# Reading a minibinder interface one step at a time

The target was a cupin type-2 domain-containing protein from the Terrabacteria group.

Target sequence: MADQSLVMKITDVPMKEMANGKFRDVFQITDETFGPDTKISAGQVWLAPDNTEGHLDVHDQDEAFYIISGHAQYYSDGEFIDVEPGDTVYCPAGSKHTFYTSDETLHLFWLIAGQWTTELADIKEEVDKGWNVVDGTTGWHLG

Starting minibinder: FGLPKSDDDVKEYAKFVKKKVEKKKDSKAARDFLKGFDENMSPEDLLKFLKKNLKKENFEEEEDYAQVAFGAKLLEKYLKKKKQ

Structure prediction before any mutation:
Amino acid sequence: MADQSLVMKITDVPMKEMANGKFRDVFQITDETFGPDTKISAGQVWLAPDNTEGHLDVHDQDEAFYIISGHAQYYSDGEFIDVEPGDTVYCPAGSKHTFYTSDETLHLFWLIAGQWTTELADIKEEVDKGWNVVDGTTGWHLG
Amino acid sequence: FGLPKSDDDVKEYAKFVKKKVEKKKDSKAARDFLKGFDENMSPEDLLKFLKKNLKKENFEEEEDYAQVAFGAKLLEKYLKKKKQ
């Protein structure tokens, strides 16, 4: 009959990993999963410990993060702010931002207004080559 | 580099700092930083130097600054544990 809202199970999308082995992403709400009229993009990230050389991202959309597990530092526009489970982070459009980790895996939910995009060359390179697809059972459970 | 576990790890961080500032060595700010920088400083002296001299203008890219600045926070954490 009519399409309706859907549950996107984490096991129904590929677990994508950067070549460095320290960043994993699942894209659960995008134009690829729910079509070109999708008004938000959302998914989850796992960032391994010792992410001390992370690149800054920037985009023309507001983004929110919800911290599921781990302790880390959010960097935005010259400021470092501690984050912990239960925190929500608001990243306004145009802000240069990233998360740095020390001794814990960071697991978060991300949501971007509009279609997912990035200006970072190294992430664009991963998108262009289709990412490394990995077995997600260990990544999303262990954080 | 990651969270330092020894003074050798701090020395690797110091090399990382020098490498990042050297990307902008044609600027006066980076040259001034490098003139005072000794990658063989003790961890304590390195932290003091960074607290006094670390500025965004020393770096070609903002992310270079962010990485080095985060490293300084890790160095401070290492030194707190070492004093115990």

All structures and binding changes described here were computed, and none was confirmed by measurement.

## Helix 4 and the target's strands

The first step made two substitutions in the binder, K56E and F70Y. K56, in a loop, only grazed the target's Y75, D77 and G78, while F70, on helix 4, nestled against its T52, Q73, F80, Y100 and T101. In silico, the pair raised affinity, and it became the parent sequence. Y70 kept the ring contacts and added hydrogen bonds to the backbone of the target's T101 and S102, whereas E56 made no lasting contact. A hydroxyl reaching polar backbone was a plausible reason, though neither substitution was tested alone.

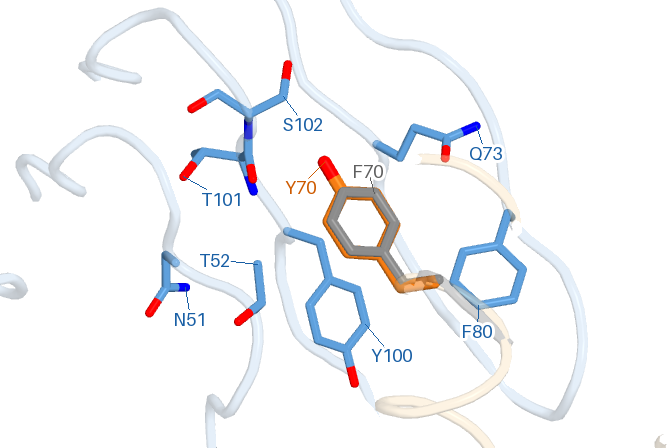
F70Y near the target's T52, F80, Y100, T101 and S102, with the old side chain in gray, the new one in orange and target residues in blue. The close-ups each come from a single predicted structure, whose polar contacts are dashed; the discussion ignores those that don't recur across predictions.

Next came Q67R and L74F, both on helix 4. Q67 lay against the target's E53 and hydrogen-bonded to its backbone, and L74 touched the target's S102. Once these were made, the predicted interaction was badly undermined. No reliable bound structure emerged, so there were no new contacts to read. Both replacements were larger and may have crowded the interface.

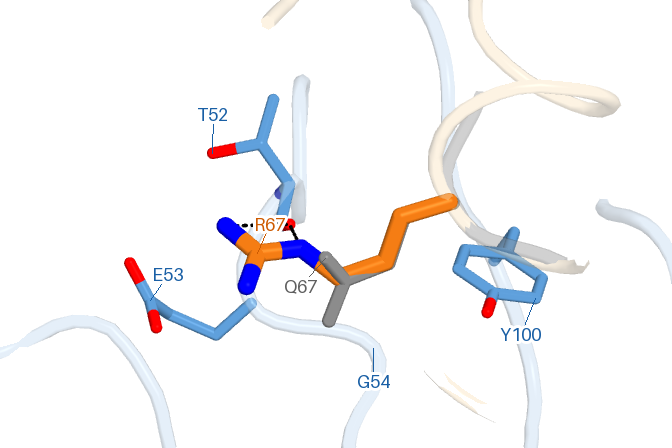
Q67R with the target's T52, E53, G54 and Y100.

E62L and K73R followed on the same helix. E62 touched the target's L56, hydrogen-bonded to Y75 and formed a salt bridge with K96, despite sitting near the like-charged D77. The binder's K73 rested on the target's F80. Predicted binding went down sharply, and the complex could not be modelled with confidence. Leucine can make neither of glutamate's polar bonds, which was perhaps the larger cost.

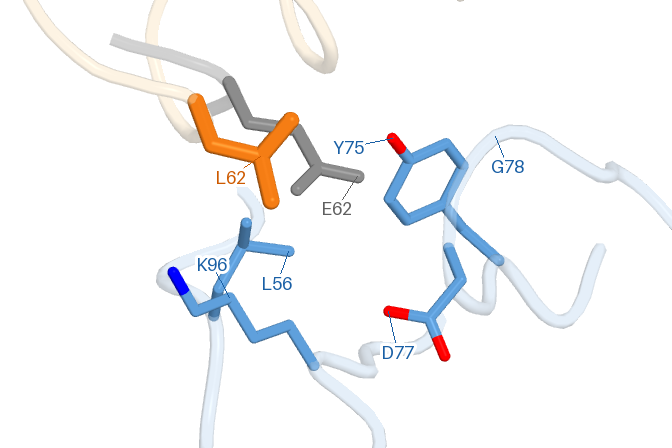
E62L with the target's L56, Y75, D77 and K96.

## The N-terminus and the target's D50–E53 loop

The next step paired F1E with L74I. F1, at the binder's tip, lay against the target's T52 and E53 and held both through backbone hydrogen bonds, while L74 touched its S102. Modelled binding trailed far behind that of the parent sequence. E1 was left hydrogen-bonding only to T52, I74 hardly reached S102, and the binder's F16 and Q67 lost contacts with E53. A new salt bridge from the binder's K5 to the target's D50 did not compensate. An acid probably sat poorly beside this acidic loop.

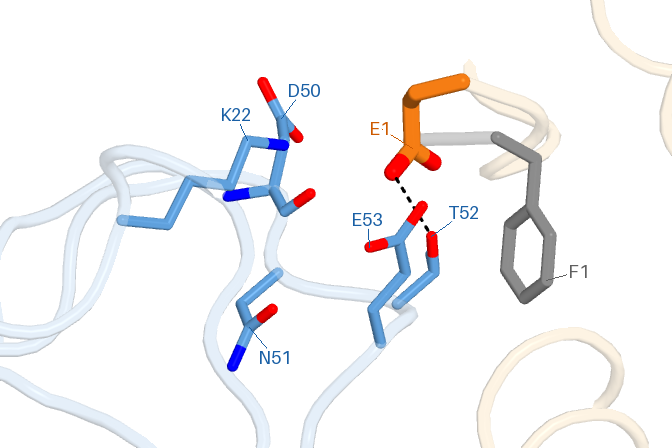
F1E with the target's D50, N51, T52 and E53.

L3P and Y70R came next. The backbone of L3 hydrogen-bonded to the target's D50, and Y70 sat among its T52, Q73, F80, Y100 and T101. Computation indicated much lower affinity and gave no trustworthy complex. Either substitution could have been responsible: proline has no backbone NH to donate, and arginine is a poor stand-in for a ring among aromatic neighbors.

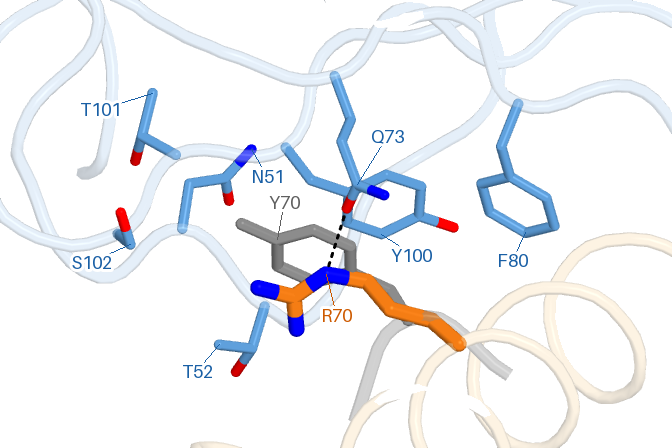
Y70R with the target's T52, Q73, F80, Y100 and T101.

F1Y and L3R changed the residues that met the target's T52 and E53 and its D50, respectively. With both in place, the modelled interaction was strengthened, and this became the parent sequence. Y1 kept the old contacts and added a hydrogen bond to the T52 backbone. R3 lay along the target's D50, S102 and D103 and formed a salt bridge with D50, although the binder's K77 lost its bonds to S102 and D103. A retained ring and a positive charge among acids both looked helpful.

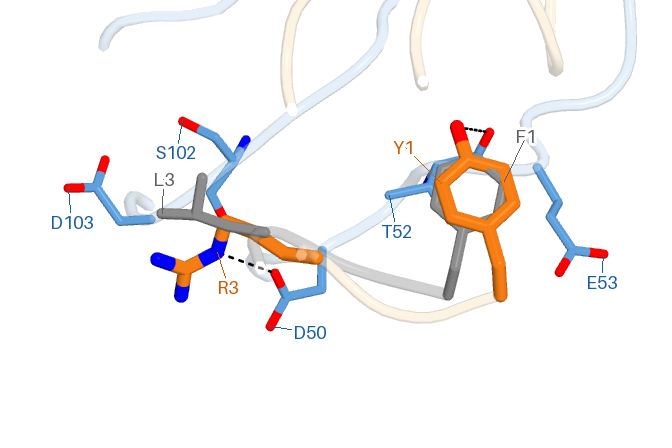
F1Y and L3R with the target's D50, T52, E53, S102 and D103.

Y1K and R3H then replaced the ring on the target's T52 and E53 and the arginine paired with its D50. Predicted binding fell steeply. K1 only brushed the loop, and the binder's F16 lost E53. H3 hydrogen-bonded to D50, but without the salt bridge or the reach to S102 and D103. The binder's K77 regained its bridge to D103, yet loosening both N-terminal contacts apparently mattered more.

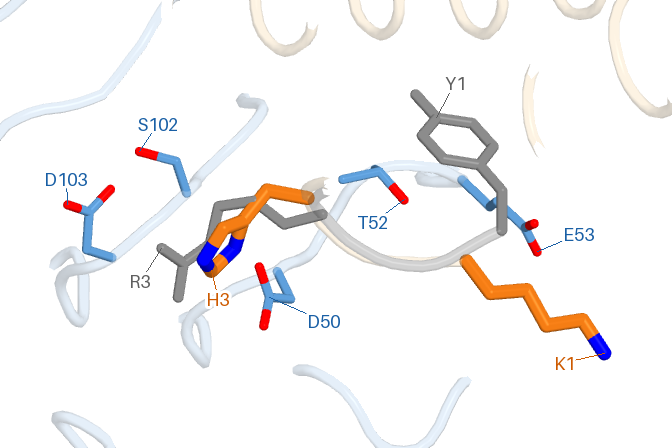
R3H and Y1K with the target's D50, T52, E53, S102 and D103.

Another step combined Y1R with Q67N. Y1 held the target's T52 and E53, and Q67 hydrogen-bonded to the E53 backbone. Computed binding resembled that of the parent sequence, which was retained. R1 traded the ring's contacts for a salt bridge with E53. N67 hydrogen-bonded to the target's Y100 and the G54 backbone, while the binder's A66 and Y70 lost some contacts. Gains and losses may have cancelled.

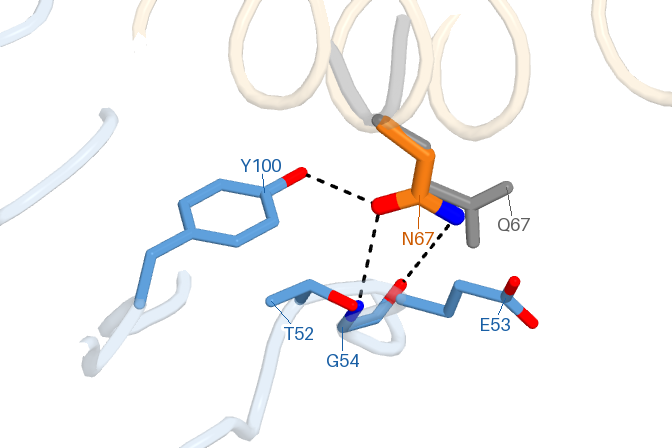
Q67N with the target's T52, E53, G54 and Y100.

## Helix 4 against L56, Y75, F80 and Y100

E62S and Y70L were tried together. E62 touched the target's L56 and hydrogen-bonded to Y75, and Y70 lay against its F80 and Y100 while bonding to the backbone of T101 and S102. In silico, affinity dropped a long way, with no dependable binding geometry. Serine was probably too short to do glutamate's job, and leucine offered neither a flat ring nor a hydroxyl.

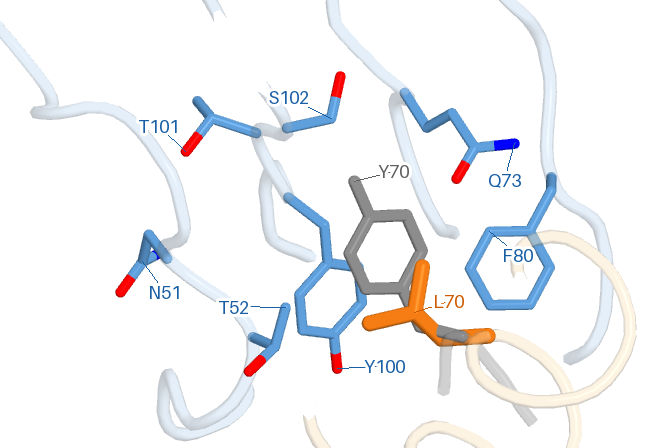
Y70L with the target's T52, F80, Y100, T101 and S102.

Y65L and A66Y altered neighbors on helix 4. Y65 made only glancing contact with the target's Y75, while A66 sat against its Y75 and Y100. Once both were made, the predicted interaction was severely weakened, and the binder could not be placed reliably. Alanine lets a helix approach a surface closely, so a tyrosine at 66 may simply have had no room.

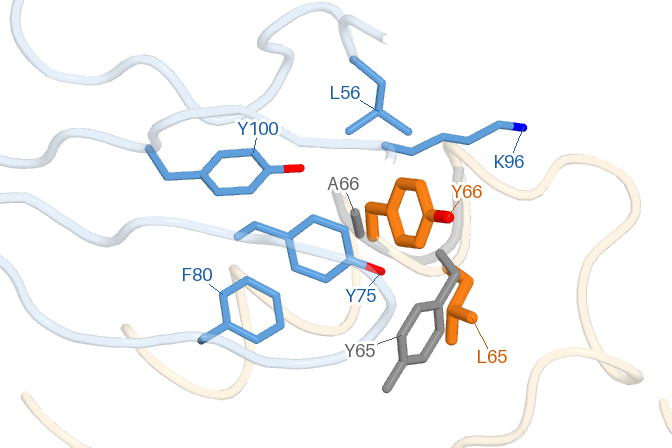
A66Y and Y65L with the target's L56, Y75, F80 and Y100.

The next step made R3I and Y70F. R3 supplied the salt bridge to the target's D50, and Y70 the hydrogen bonds to its T101 and S102 backbone. Predicted binding went down, plainly though less drastically. I3 still touched D50 and S102, and F70 kept most of the ring contacts, but those polar bonds were gone and Y1 no longer lay against E53. Nonpolar contact alone seemed an incomplete replacement.

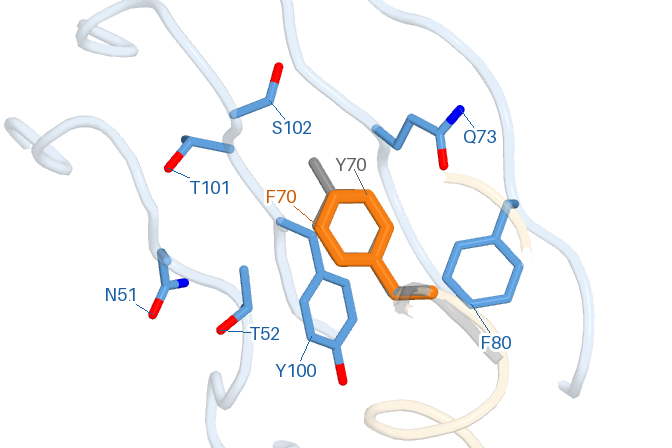
Y70F with the target's T52, F80, Y100, T101 and S102.

E63I and A69S followed. E63 lay against the target's H55 and L56, hydrogen-bonding to H55 and the L56 backbone, and A69 touched its F80. The variant's modelled binding fell far short of the parent sequence's. Both new residues touched the same partners, but I63 made no hydrogen bonds, and the distant Y1 lost part of its hold on T52 and E53. This suggested that E63's polar bonds helped seat the binder, although serine's weaker preference for helices could also have contributed.

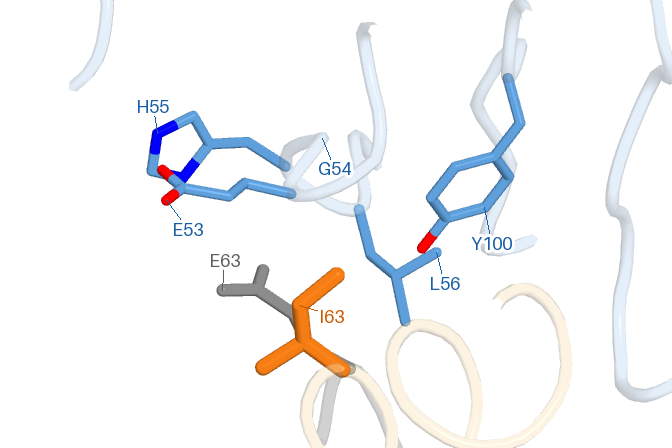
E63I with the target's G54, H55 and L56.

E63F and A66W put aromatic rings in place of the glutamate bonded to the target's H55 and L56 and the alanine against its Y75 and Y100. The calculations pointed to far lower affinity and settled on no convincing complex. Lost hydrogen bonds at 63 and crowding at 66 were both likely, in line with the earlier substitutions there.

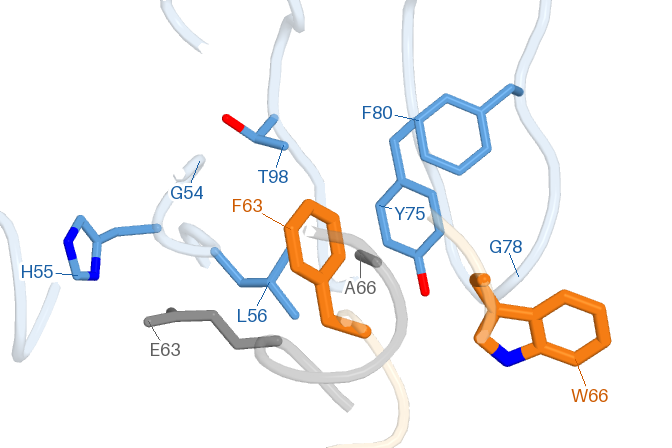
E63F and A66W with the target's H55, L56, Y75 and F80.

Q67N then returned, this time with K73M. Q67 contacted the target's E53, and the binder's K73 rested on its F80. Together they strengthened the predicted interaction, giving a new parent sequence. N67 touched E53 and Y100 and hydrogen-bonded to Y100 and the G54 backbone, while M73 stayed on F80. Y70 exchanged its bond to S102 for one to the target's Q73, L74 reached T52, and A66 lost Y100. The shorter amide seemed to fit well, and methionine offered F80 an uncharged partner. Q67N had earlier left predicted binding level alongside Y1R, so K73M, keeping Y1, or both could have made the difference.

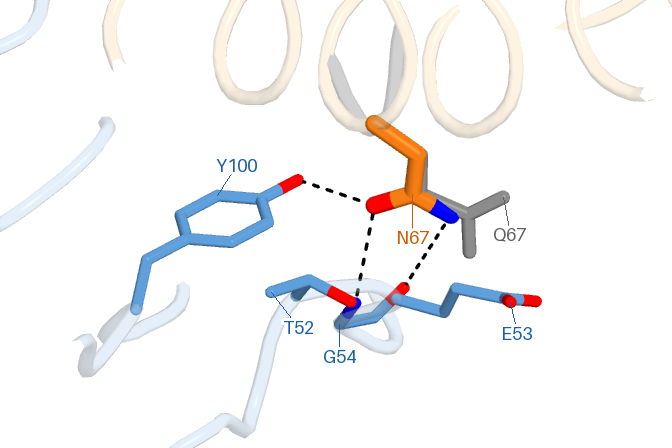
Q67N with the target's T52, E53, G54 and Y100.

## Around the target's E53, Y75 and K96

Y1Q and E62R came next. Y1 held the target's T52 and E53, while E62 touched its L56 and Y75 and paired with K96. Computed binding went down heavily. Q1 kept only a contact with E53, and R62 lost the glutamate's interactions and brought a positive charge close to K96. Repulsion in place of a salt bridge probably compounded the weaker hold at the tip.

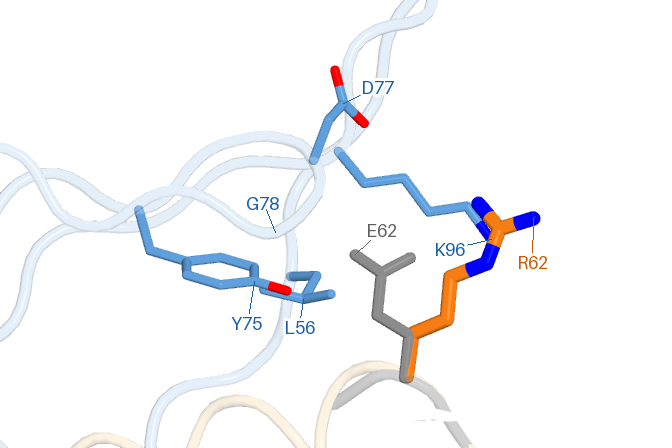
E62R with the target's L56, Y75, D77 and K96.

F16Y and A66E changed a helix 1 residue lying against the target's E53 and the alanine facing its Y75. Predicted binding lagged far behind that of the parent sequence. Y16 still touched E53, and E66 even hydrogen-bonded to Y75. However, the binder's Y1, E62 and N67 lost close contact with E53, Y75 and Y100, respectively. A longer side chain at 66 may have nudged the binder out of place.

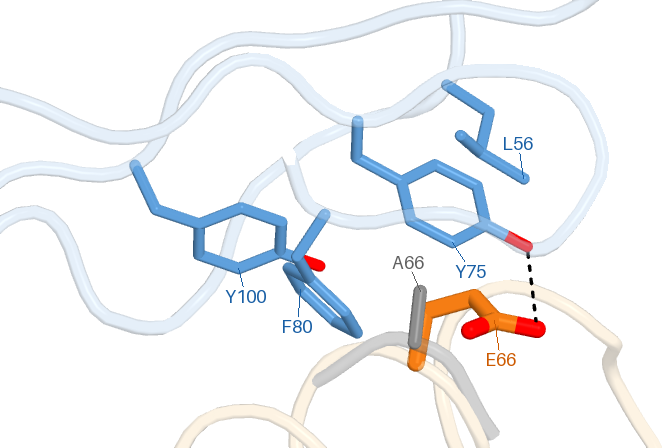
A66E with the target's L56, Y75, F80 and Y100.

Y1E and N67K replaced the ring on the target's T52 and E53 and the asparagine bonded to its G54 and Y100. In silico, this greatly lowered affinity. E1 scarcely reached the loop. K67 formed a salt bridge with E53 but gave up the bonds to G54 and Y100, and the binder's F16 and Y70 also lost contacts. The new charge pair apparently could not offset the lost fit and an acid beside the acidic loop.

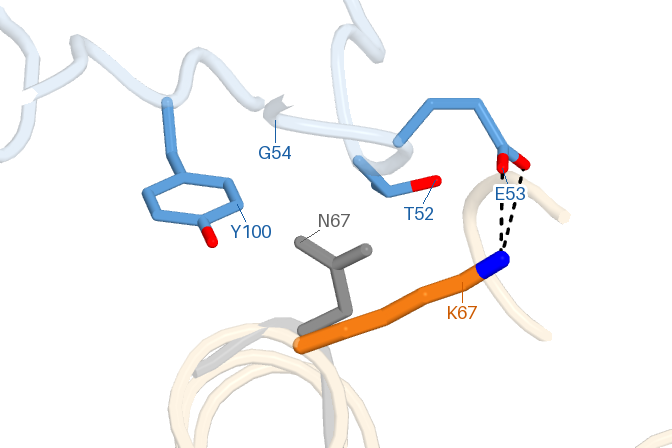
N67K with the target's T52, E53, G54 and Y100.

## What this target wants from a binder

The best design carried F1Y, L3R, K56E, Q67N, F70Y and K73M. It was predicted to bind far better than the starting design, and its interface was modelled with confidence.

Final minibinder: YGRPKSDDDVKEYAKFVKKKVEKKKDSKAARDFLKGFDENMSPEDLLKFLKKNLKEENFEEEEDYANVAYGAMLLEKYLKKKKQ

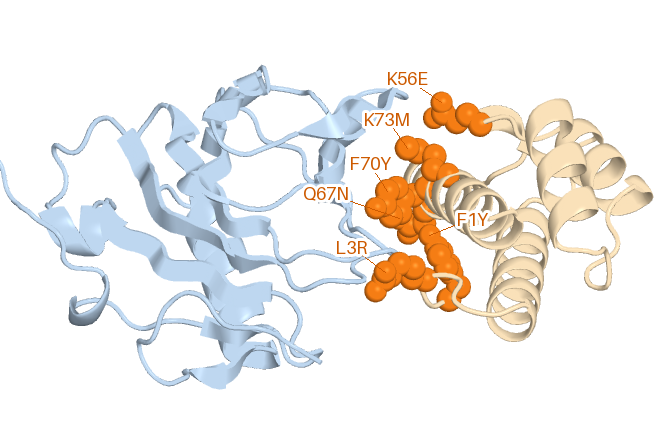
The final complex, with the target in pale blue, the binder in pale orange and side chains that differ from the start as orange spheres.

Because substitutions came in pairs, the preferences at single positions are inferences. At the binder's N-terminus, the predictions favored tyrosine at 1 against the target's T52 and E53, and arginine at 3 to pair with its D50. Arginine at 1 was tolerated alongside Q67N.

Helix 4 carried most of the remaining interface. The predictions favored glutamate at 62 for the target's Y75 and K96, glutamate at 63 for its H55 and L56, and a small alanine at 66 against Y75. They also favored a short amide at 67 for G54 and Y100, and tyrosine at 70 among T52, Q73, F80 and Y100. The binder's A69 and M73 gave F80 nonpolar partners, while its F16 and L74 rested against E53 and T52.

The predictions argued against an acid at 1, losing the arginine at 3 or either glutamate at 62 and 63, enlarging 66, placing a long basic side chain at 67, and removing the ring at 70. A new salt bridge or hydrogen bond was no guarantee of better predicted binding when contacts elsewhere were lost.